User: What chemical problem does this site pose? The target is a Rop-like protein from Verrucomicrobiota, possibly a single domain of it, and the binder is a nanobody.

Target sequence: MDRPAAIAQIREAAKNIALQFMKIHPALPGLNDAETMGDCIKALHEMTVQIEIIKKKVGKLERQDDSTIL

Starting nanobody: EVQLLESGGGLVQAGDSLRLSCAASGRSISDYAMGWFRQAPGKEREFVAAIDSDGDVTYYADSVKGRFTISRDNAKNTVYLQMNSLKPEDTAIYYCAAAKYFLLFLDGNLDAMDYWGQGTQVTVSS

Backbone model:
């Protein structure tokens, strides 16, 4: 797998992960336990930040490759 | 610092379409999730739609799903809201907002937005 294909695969996977977070978030009020819901919301935010970091890192690498191609 | 300016509002009849634009200046919105809120007279500001920084993930309030489409053009530093099949209930001031990531729009916490636009009026007559 070359680098452009790897970047595309990582970005697609990151999108799919974000879509799953959107399924978790609306279900949390149904737990009917404020402490658990709050803890899960914090965890969702932390995971979202990490996914955005992955997307930014591969995007930076892609831009570097584009600027070195002749 | 980002400055957001909405445009494209106006007076239309029920069933009509409008496209709102949110032009950003100061810096690129490519690192921000973007969204639209609206506030009808005498009501609280409510979420309408959001789009992530890449444009890959969108989320809509149930009341507009299927009728409104959010999009973005990062090269033009602009976010759009295509509003079709407008109803009198859609009458409101529409606000553009920016946040660090898309999940903040789902929380319903208006204070989590980093930037707000000044708003554009949409009026839908019956």
């Amino acid at each position: 797998m070359d680098r452009p294909a790897a970047i595309a695969q990582i970005r697609e996977a990151a999108k799919n992960i974000a879509l799953q977070f959107m399924k978790i978030h609306p279900a949390l009020p149904g737990l009917n336990d404020a402490e658990t819901m709050g803890d899960c919301i914090k965890a969702l935010h932390e995971m979202t930040v990490q996914i955005e970091i992955i997307k930014k890192k591969v995007g930076k690498l892609e831009r570097q490759d584009d600027s070195t191609i002749l | 610092e980002v400055q957001l300016l909405e445009s494209g509002g106006g007076l239309v009849q029920a069933g009509d379409s409008l496209r709102l634009s949110c032009a950003a200046s100061g810096r690129s919105i490519s690192d921000y999730a973007m969204g639209w809120f609206r506030q009808a007279p005498g009501k609280e500001r409510e979420f309408v739609a959001a789009i992530d920084s890449d444009g890959d993930v969108t989320y809509y309030a149930d009341s507009v799903k299927g009728r409104f489409t959010i999009s973005r053009d990062n090269a033009k530093n602009t976010v759009y809201l295509q509003m079709n099949s407008l109803k009198p209930e859609d009458t409101a001031i529409y606000y553009c907002a920016a946040a660090k990531y898309f999940l903040l729009f789902l929380d319903g916490n208006l204070d989590a937005m980093d930037y707000w636009g000044q708003g554009t009026q949409v009026t839908v007559s019956s």

Advisor: The binder must cover a helical surface that mixes greasy and charged side chains. The target's L19, M22, L44 and V49 offer nonpolar contact, H25 and H45 can pack or hydrogen-bond, and R11, K15, E52, K55 and K56 carry charge. The nanobody starts with CDR2 against the basic residues and M22, and CDR3 around the histidines, with numbering sequential along each chain. All structures and outcomes here reflect a model's predictions, not measurements.

User: What happens with S53T, V57I and L106Y together?

Advisor: The calculation disfavors this mutant. In the starting design, the binder's V57 rests on the target's L19 and M22, L106 rests on H25, and S53 grazes E52 and K55. Every replacement is larger, so crowding is possible, but the mutant has no reliable placement and no single change can be blamed.

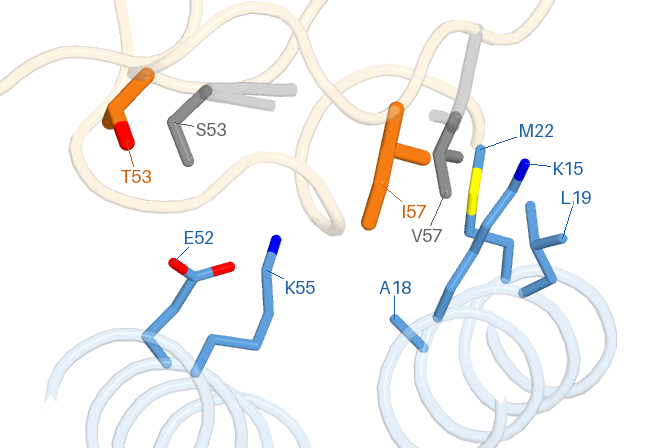
V57I and S53T near the target's L19, M22, E52 and K55, with old side chains gray, new ones orange and target residues blue. These views use one predicted model apiece and draw its polar contacts as dashes; some don't hold up in repeat predictions, and the text doesn't count them.

User: And D52E, S53V and Y59M?

Advisor: By the model, this combination is less likely to bind. In CDR2, D52 forms a salt bridge with the target's K55, and Y59 lies against M22. The changes lengthen the acid, remove the hydroxyl at 53 and swap a ring for a flexible chain. The model cannot place the mutant confidently, leaving their separate effects unknown.

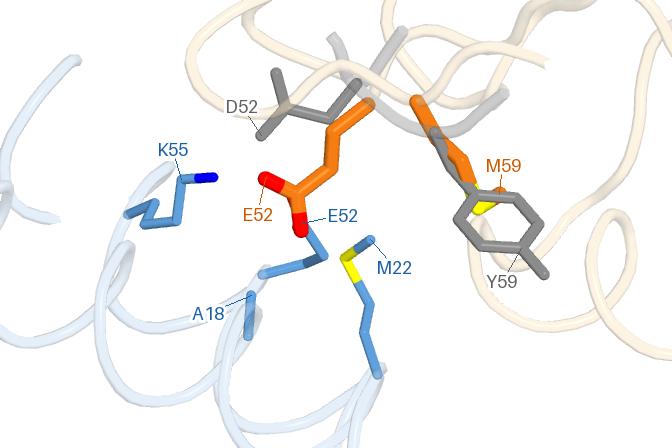
D52E and Y59M with the target's A18, M22, E52 and K55.

User: What does D31E do in CDR1?

Advisor: The calculation is essentially indifferent. D31 only brushes the target's K56, while the longer glutamate reaches it to form a salt bridge. Exposed ion pairs often gain little over contact with water, which may apply here. The starting sequence remains the working design.

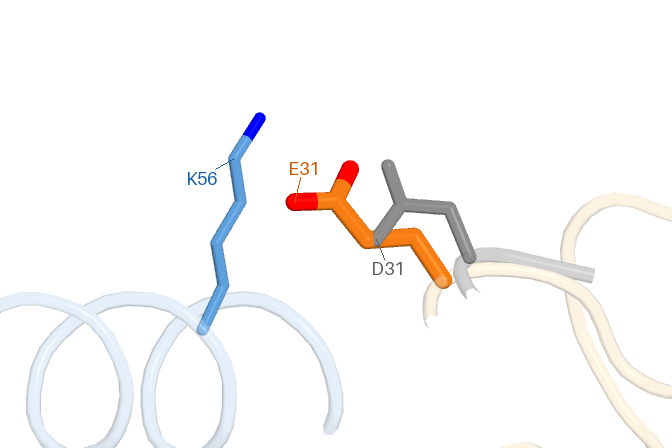
D31E beside the target's K56.

User: How does L103T fare in CDR3?

Advisor: It is disfavored by the calculation. The binder's L103 nestles against the target's H25, L44 and H45. Threonine is shorter and brings a hydroxyl into that contact, and the prediction no longer settles on a binding arrangement.

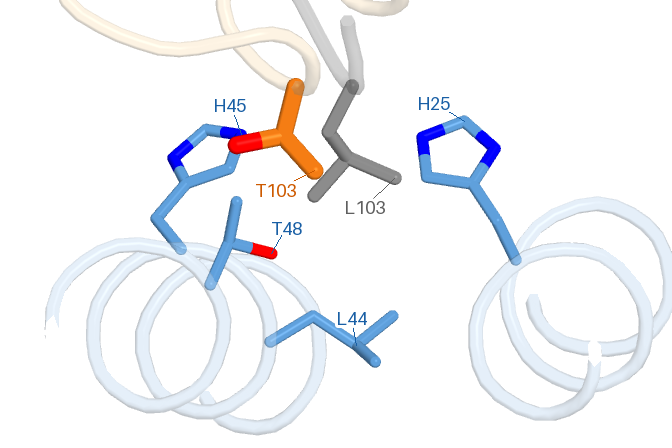
L103T with the target's H25, L44, H45 and T48.

User: What about L103Q?

Advisor: The model rates this mutant less likely to bind. Glutamine has the length to replace leucine but ends in a polar amide, and again no dependable pose emerges. I infer that the patch around the target's L44 prefers a nonpolar partner.

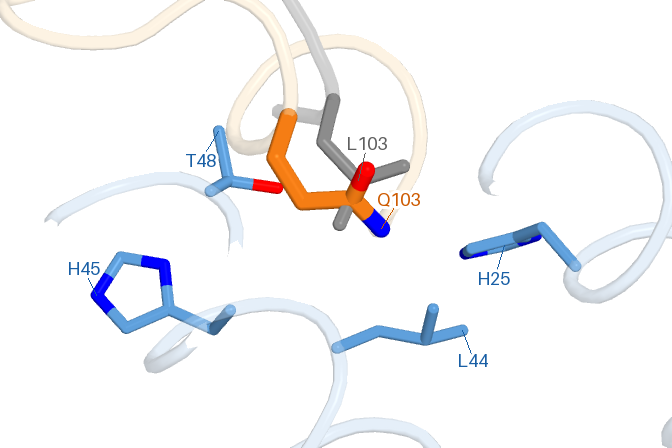
L103Q with the target's H25, L44, H45 and T48.

User: Suppose S53D, D54R and L103Y come together?

Advisor: The calculation disfavors the set. The binder's D54 pairs with the target's R11 and K55, so arginine could turn attraction into repulsion. Aspartate at 53 adds an acid near the target's E52, and tyrosine puts a bulky ring in leucine's place. With the pose uncertain, these remain possibilities.

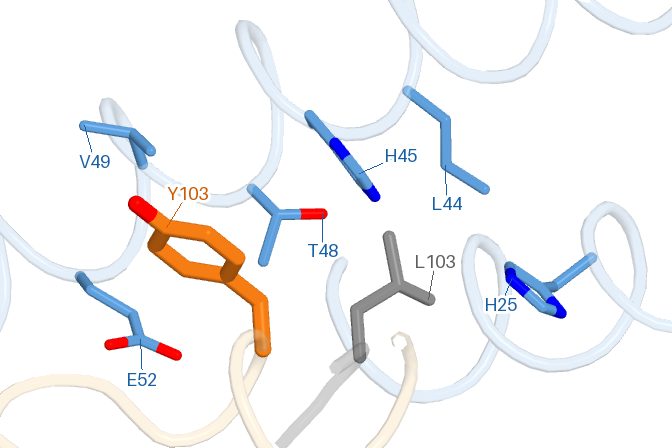
L103Y with the target's H25, L44, H45, T48, V49 and E52.

User: And L103V?

Advisor: Its predicted chance of binding is about level with the working design's, so it is not kept. Valine gives up the target's H25 and L44, touches H45 and T48, and hydrogen-bonds through its backbone to E52. The binder's Y101 loses H45 and T48, while new polar contacts appear elsewhere. Valine resembles threonine in shape, which supports the idea that polarity is threonine's problem.

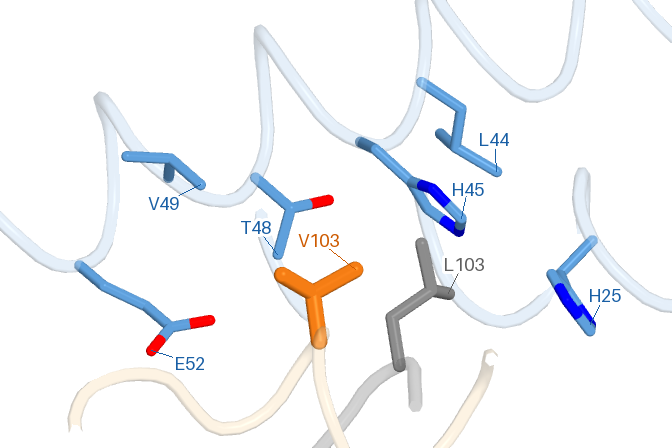
L103V with the target's H25, L44, H45, T48, V49 and E52.

User: What does Y101I do?

Advisor: The calculation favors it, and it becomes the working design. The binder's Y101 hydrogen-bonds to the target's H45 and lies across H45, T48 and V49. Isoleucine keeps that packing without the hydrogen bond, although L103 loses contact with H45. A compact aliphatic group may fit this helix face better than the ring.

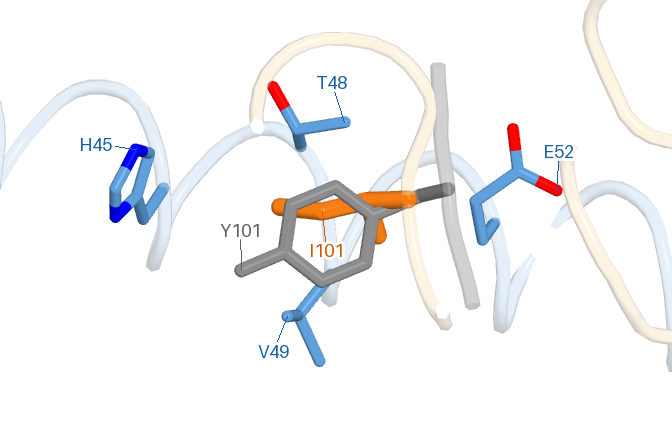
Y101I with the target's H45, T48, V49 and E52.

User: How about D31E, D54W and L104I?

Advisor: This mutant is more likely to bind, by the model, and all three changes carry forward. Position 54 trades salt bridges with the target's R11 and K55 for tryptophan packing against both, plus a backbone hydrogen bond to R11. Arginine and lysine have long hydrocarbon stems that a broad ring can cover. E31 pairs with the target's K56, and position 104 skims H45 before and after. The binder's S53 also gains a hydrogen bond to K55. D31E alone was neutral earlier, but the credit cannot be assigned to one change.

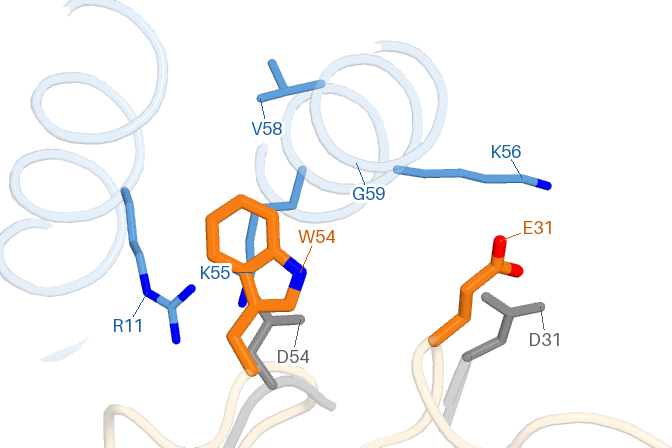
D54W and D31E with the target's R11, K55, K56, V58 and G59.

User: What about F102I?

Advisor: Isoleucine is favored by the calculation and joins the working design. Both side chains lean on the target's M22. The binder's V57 regains a contact with L19 lost in the previous step, while its D52 moves near the like-charged E52. Those shifts do not clearly explain the gain.

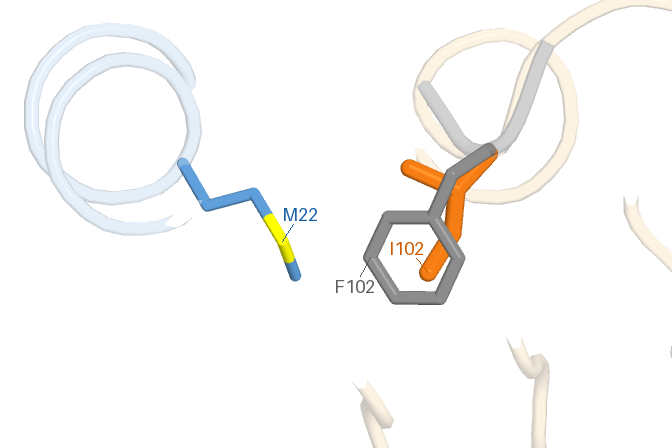
F102I beside the target's M22.

User: And L103P?

Advisor: By the model, binding becomes far less likely. Leucine's contacts with the target's H25, L44 and H45 vanish, and proline finds no consistent partner. Although nonpolar, proline folds back onto the backbone and restricts it, which probably keeps this part of the loop from reaching the target.

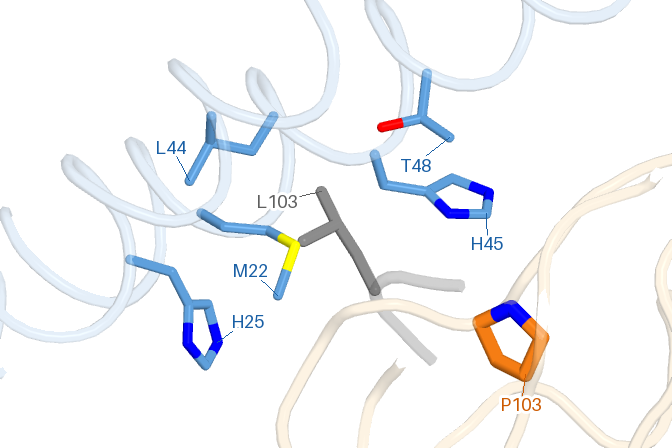
L103P with the target's M22, H25, L44, H45 and T48.

User: What happens with W54Y?

Advisor: The calculation strongly disfavors it. Tyrosine still packs against the target's R11 and hydrogen-bonds to it, but loses tryptophan's contact with K55. The binder's S53 also loses its hydrogen bond to K55, and D56 switches from R11 to K55. The larger indole may be needed to span both basic side chains.

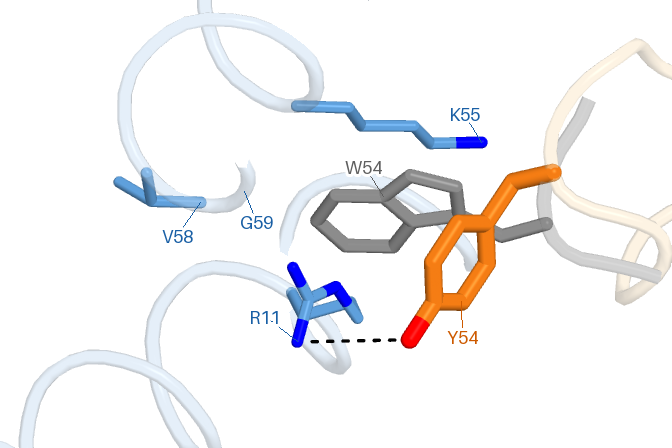
W54Y with the target's R11, K55, V58 and G59.

User: What about W54D, I101Y and D114N?

Advisor: This mutant is much less likely to bind, according to the model. D54 restores salt bridges with the target's R11 and K55, and Y101 restores the hydrogen bond to H45, but E31 loses K56. Position 114 has no stable target contact either way. The result fits a preference for nonpolar packing at 54 and 101, without separating the changes.

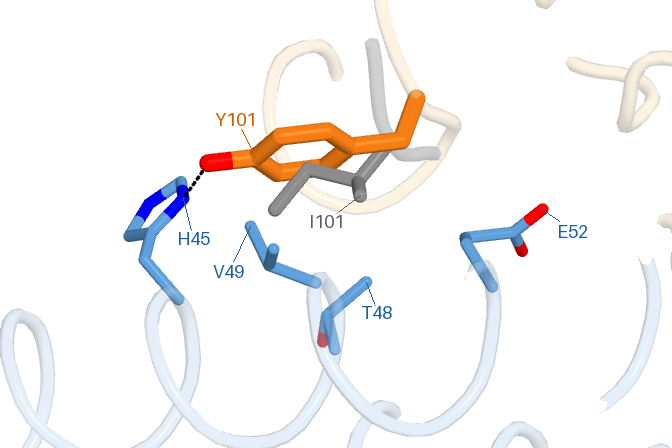
I101Y with the target's H45, T48, V49 and E52.

User: How does S53R fare?

Advisor: It is disfavored by the calculation. The binder's S53 now hydrogen-bonds to the target's E52 and K55, whereas arginine merely grazes E52, and E31 loses its salt bridge to K56. A small hydroxyl seems better suited to these opposite charges than a long cation.

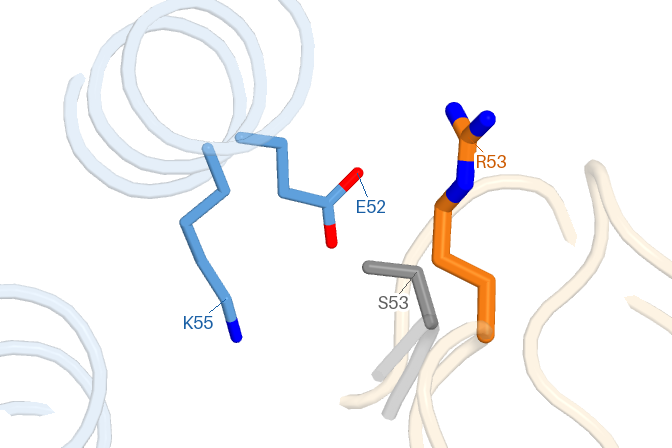
S53R with the target's E52 and K55.

User: And I101V?

Advisor: The model makes binding less likely. Valine keeps the target's T48 and V49 but no longer reaches H45. Since tyrosine reaches H45 and also trails isoleucine, both reach and shape appear to matter.

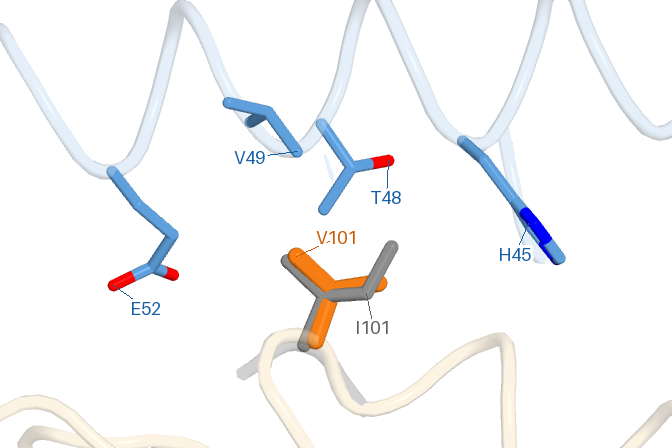
I101V with the target's H45, T48, V49 and E52.

User: What does I102V do?

Advisor: The calculation disfavors it heavily. With one carbon fewer, the side chain goes from packing against the target's M22 to hardly meeting it. Together with the phenylalanine result, this suggests a narrow size preference.

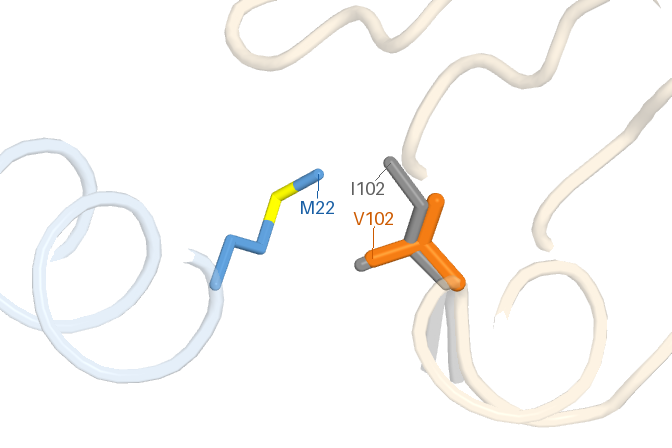
I102V beside the target's M22.

User: Which design comes out best overall?

Advisor: The working design with D31E, D54W, Y101I, F102I and L104I. By the model it is far more likely to bind than the start, though the predicted interface is only moderately confident.

Final sequence: EVQLLESGGGLVQAGDSLRLSCAASGRSISEYAMGWFRQAPGKEREFVAAIDSWGDVTYYADSVKGRFTISRDNAKNTVYLQMNSLKPEDTAIYYCAAAKIILIFLDGNLDAMDYWGQGTQVTVSS

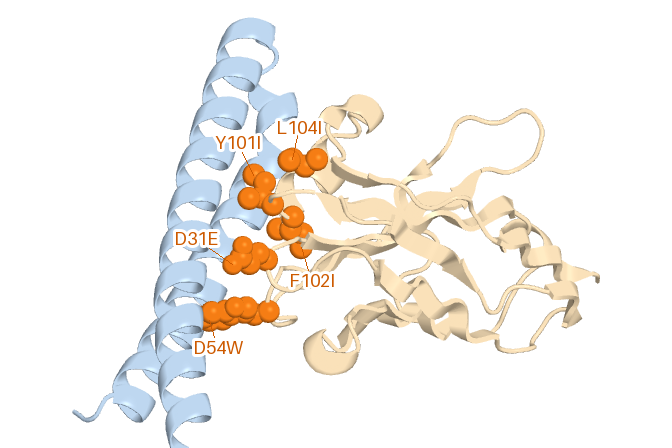
The final complex, with the target pale blue, the binder pale orange and side chains that differ from the start as orange spheres.

User: So what does this target want from a binder?

Advisor: The predictions favor closely fitted aliphatic side chains in CDR3: isoleucine at 101 across the target's H45, T48 and V49, isoleucine at 102 on M22, and leucine at 103 against H25, L44 and H45. In CDR2, they favor tryptophan at 54 over R11 and K55, with serine at 53 bonding to E52 and K55.

Around these, the binder's V57, Y59 and L106 cover the target's M22, E31, D52 and D56 pair with basic residues, and D107 hydrogen-bonds to both histidines, though none is shown to be essential by itself.

The predictions argue against polar residues or proline at 103, valine at 101 or 102, tyrosine at 54 and arginine at 53. An added salt bridge or hydrogen bond does not by itself improve predicted binding, while trimming one carbon from a well-placed side chain can cost a great deal.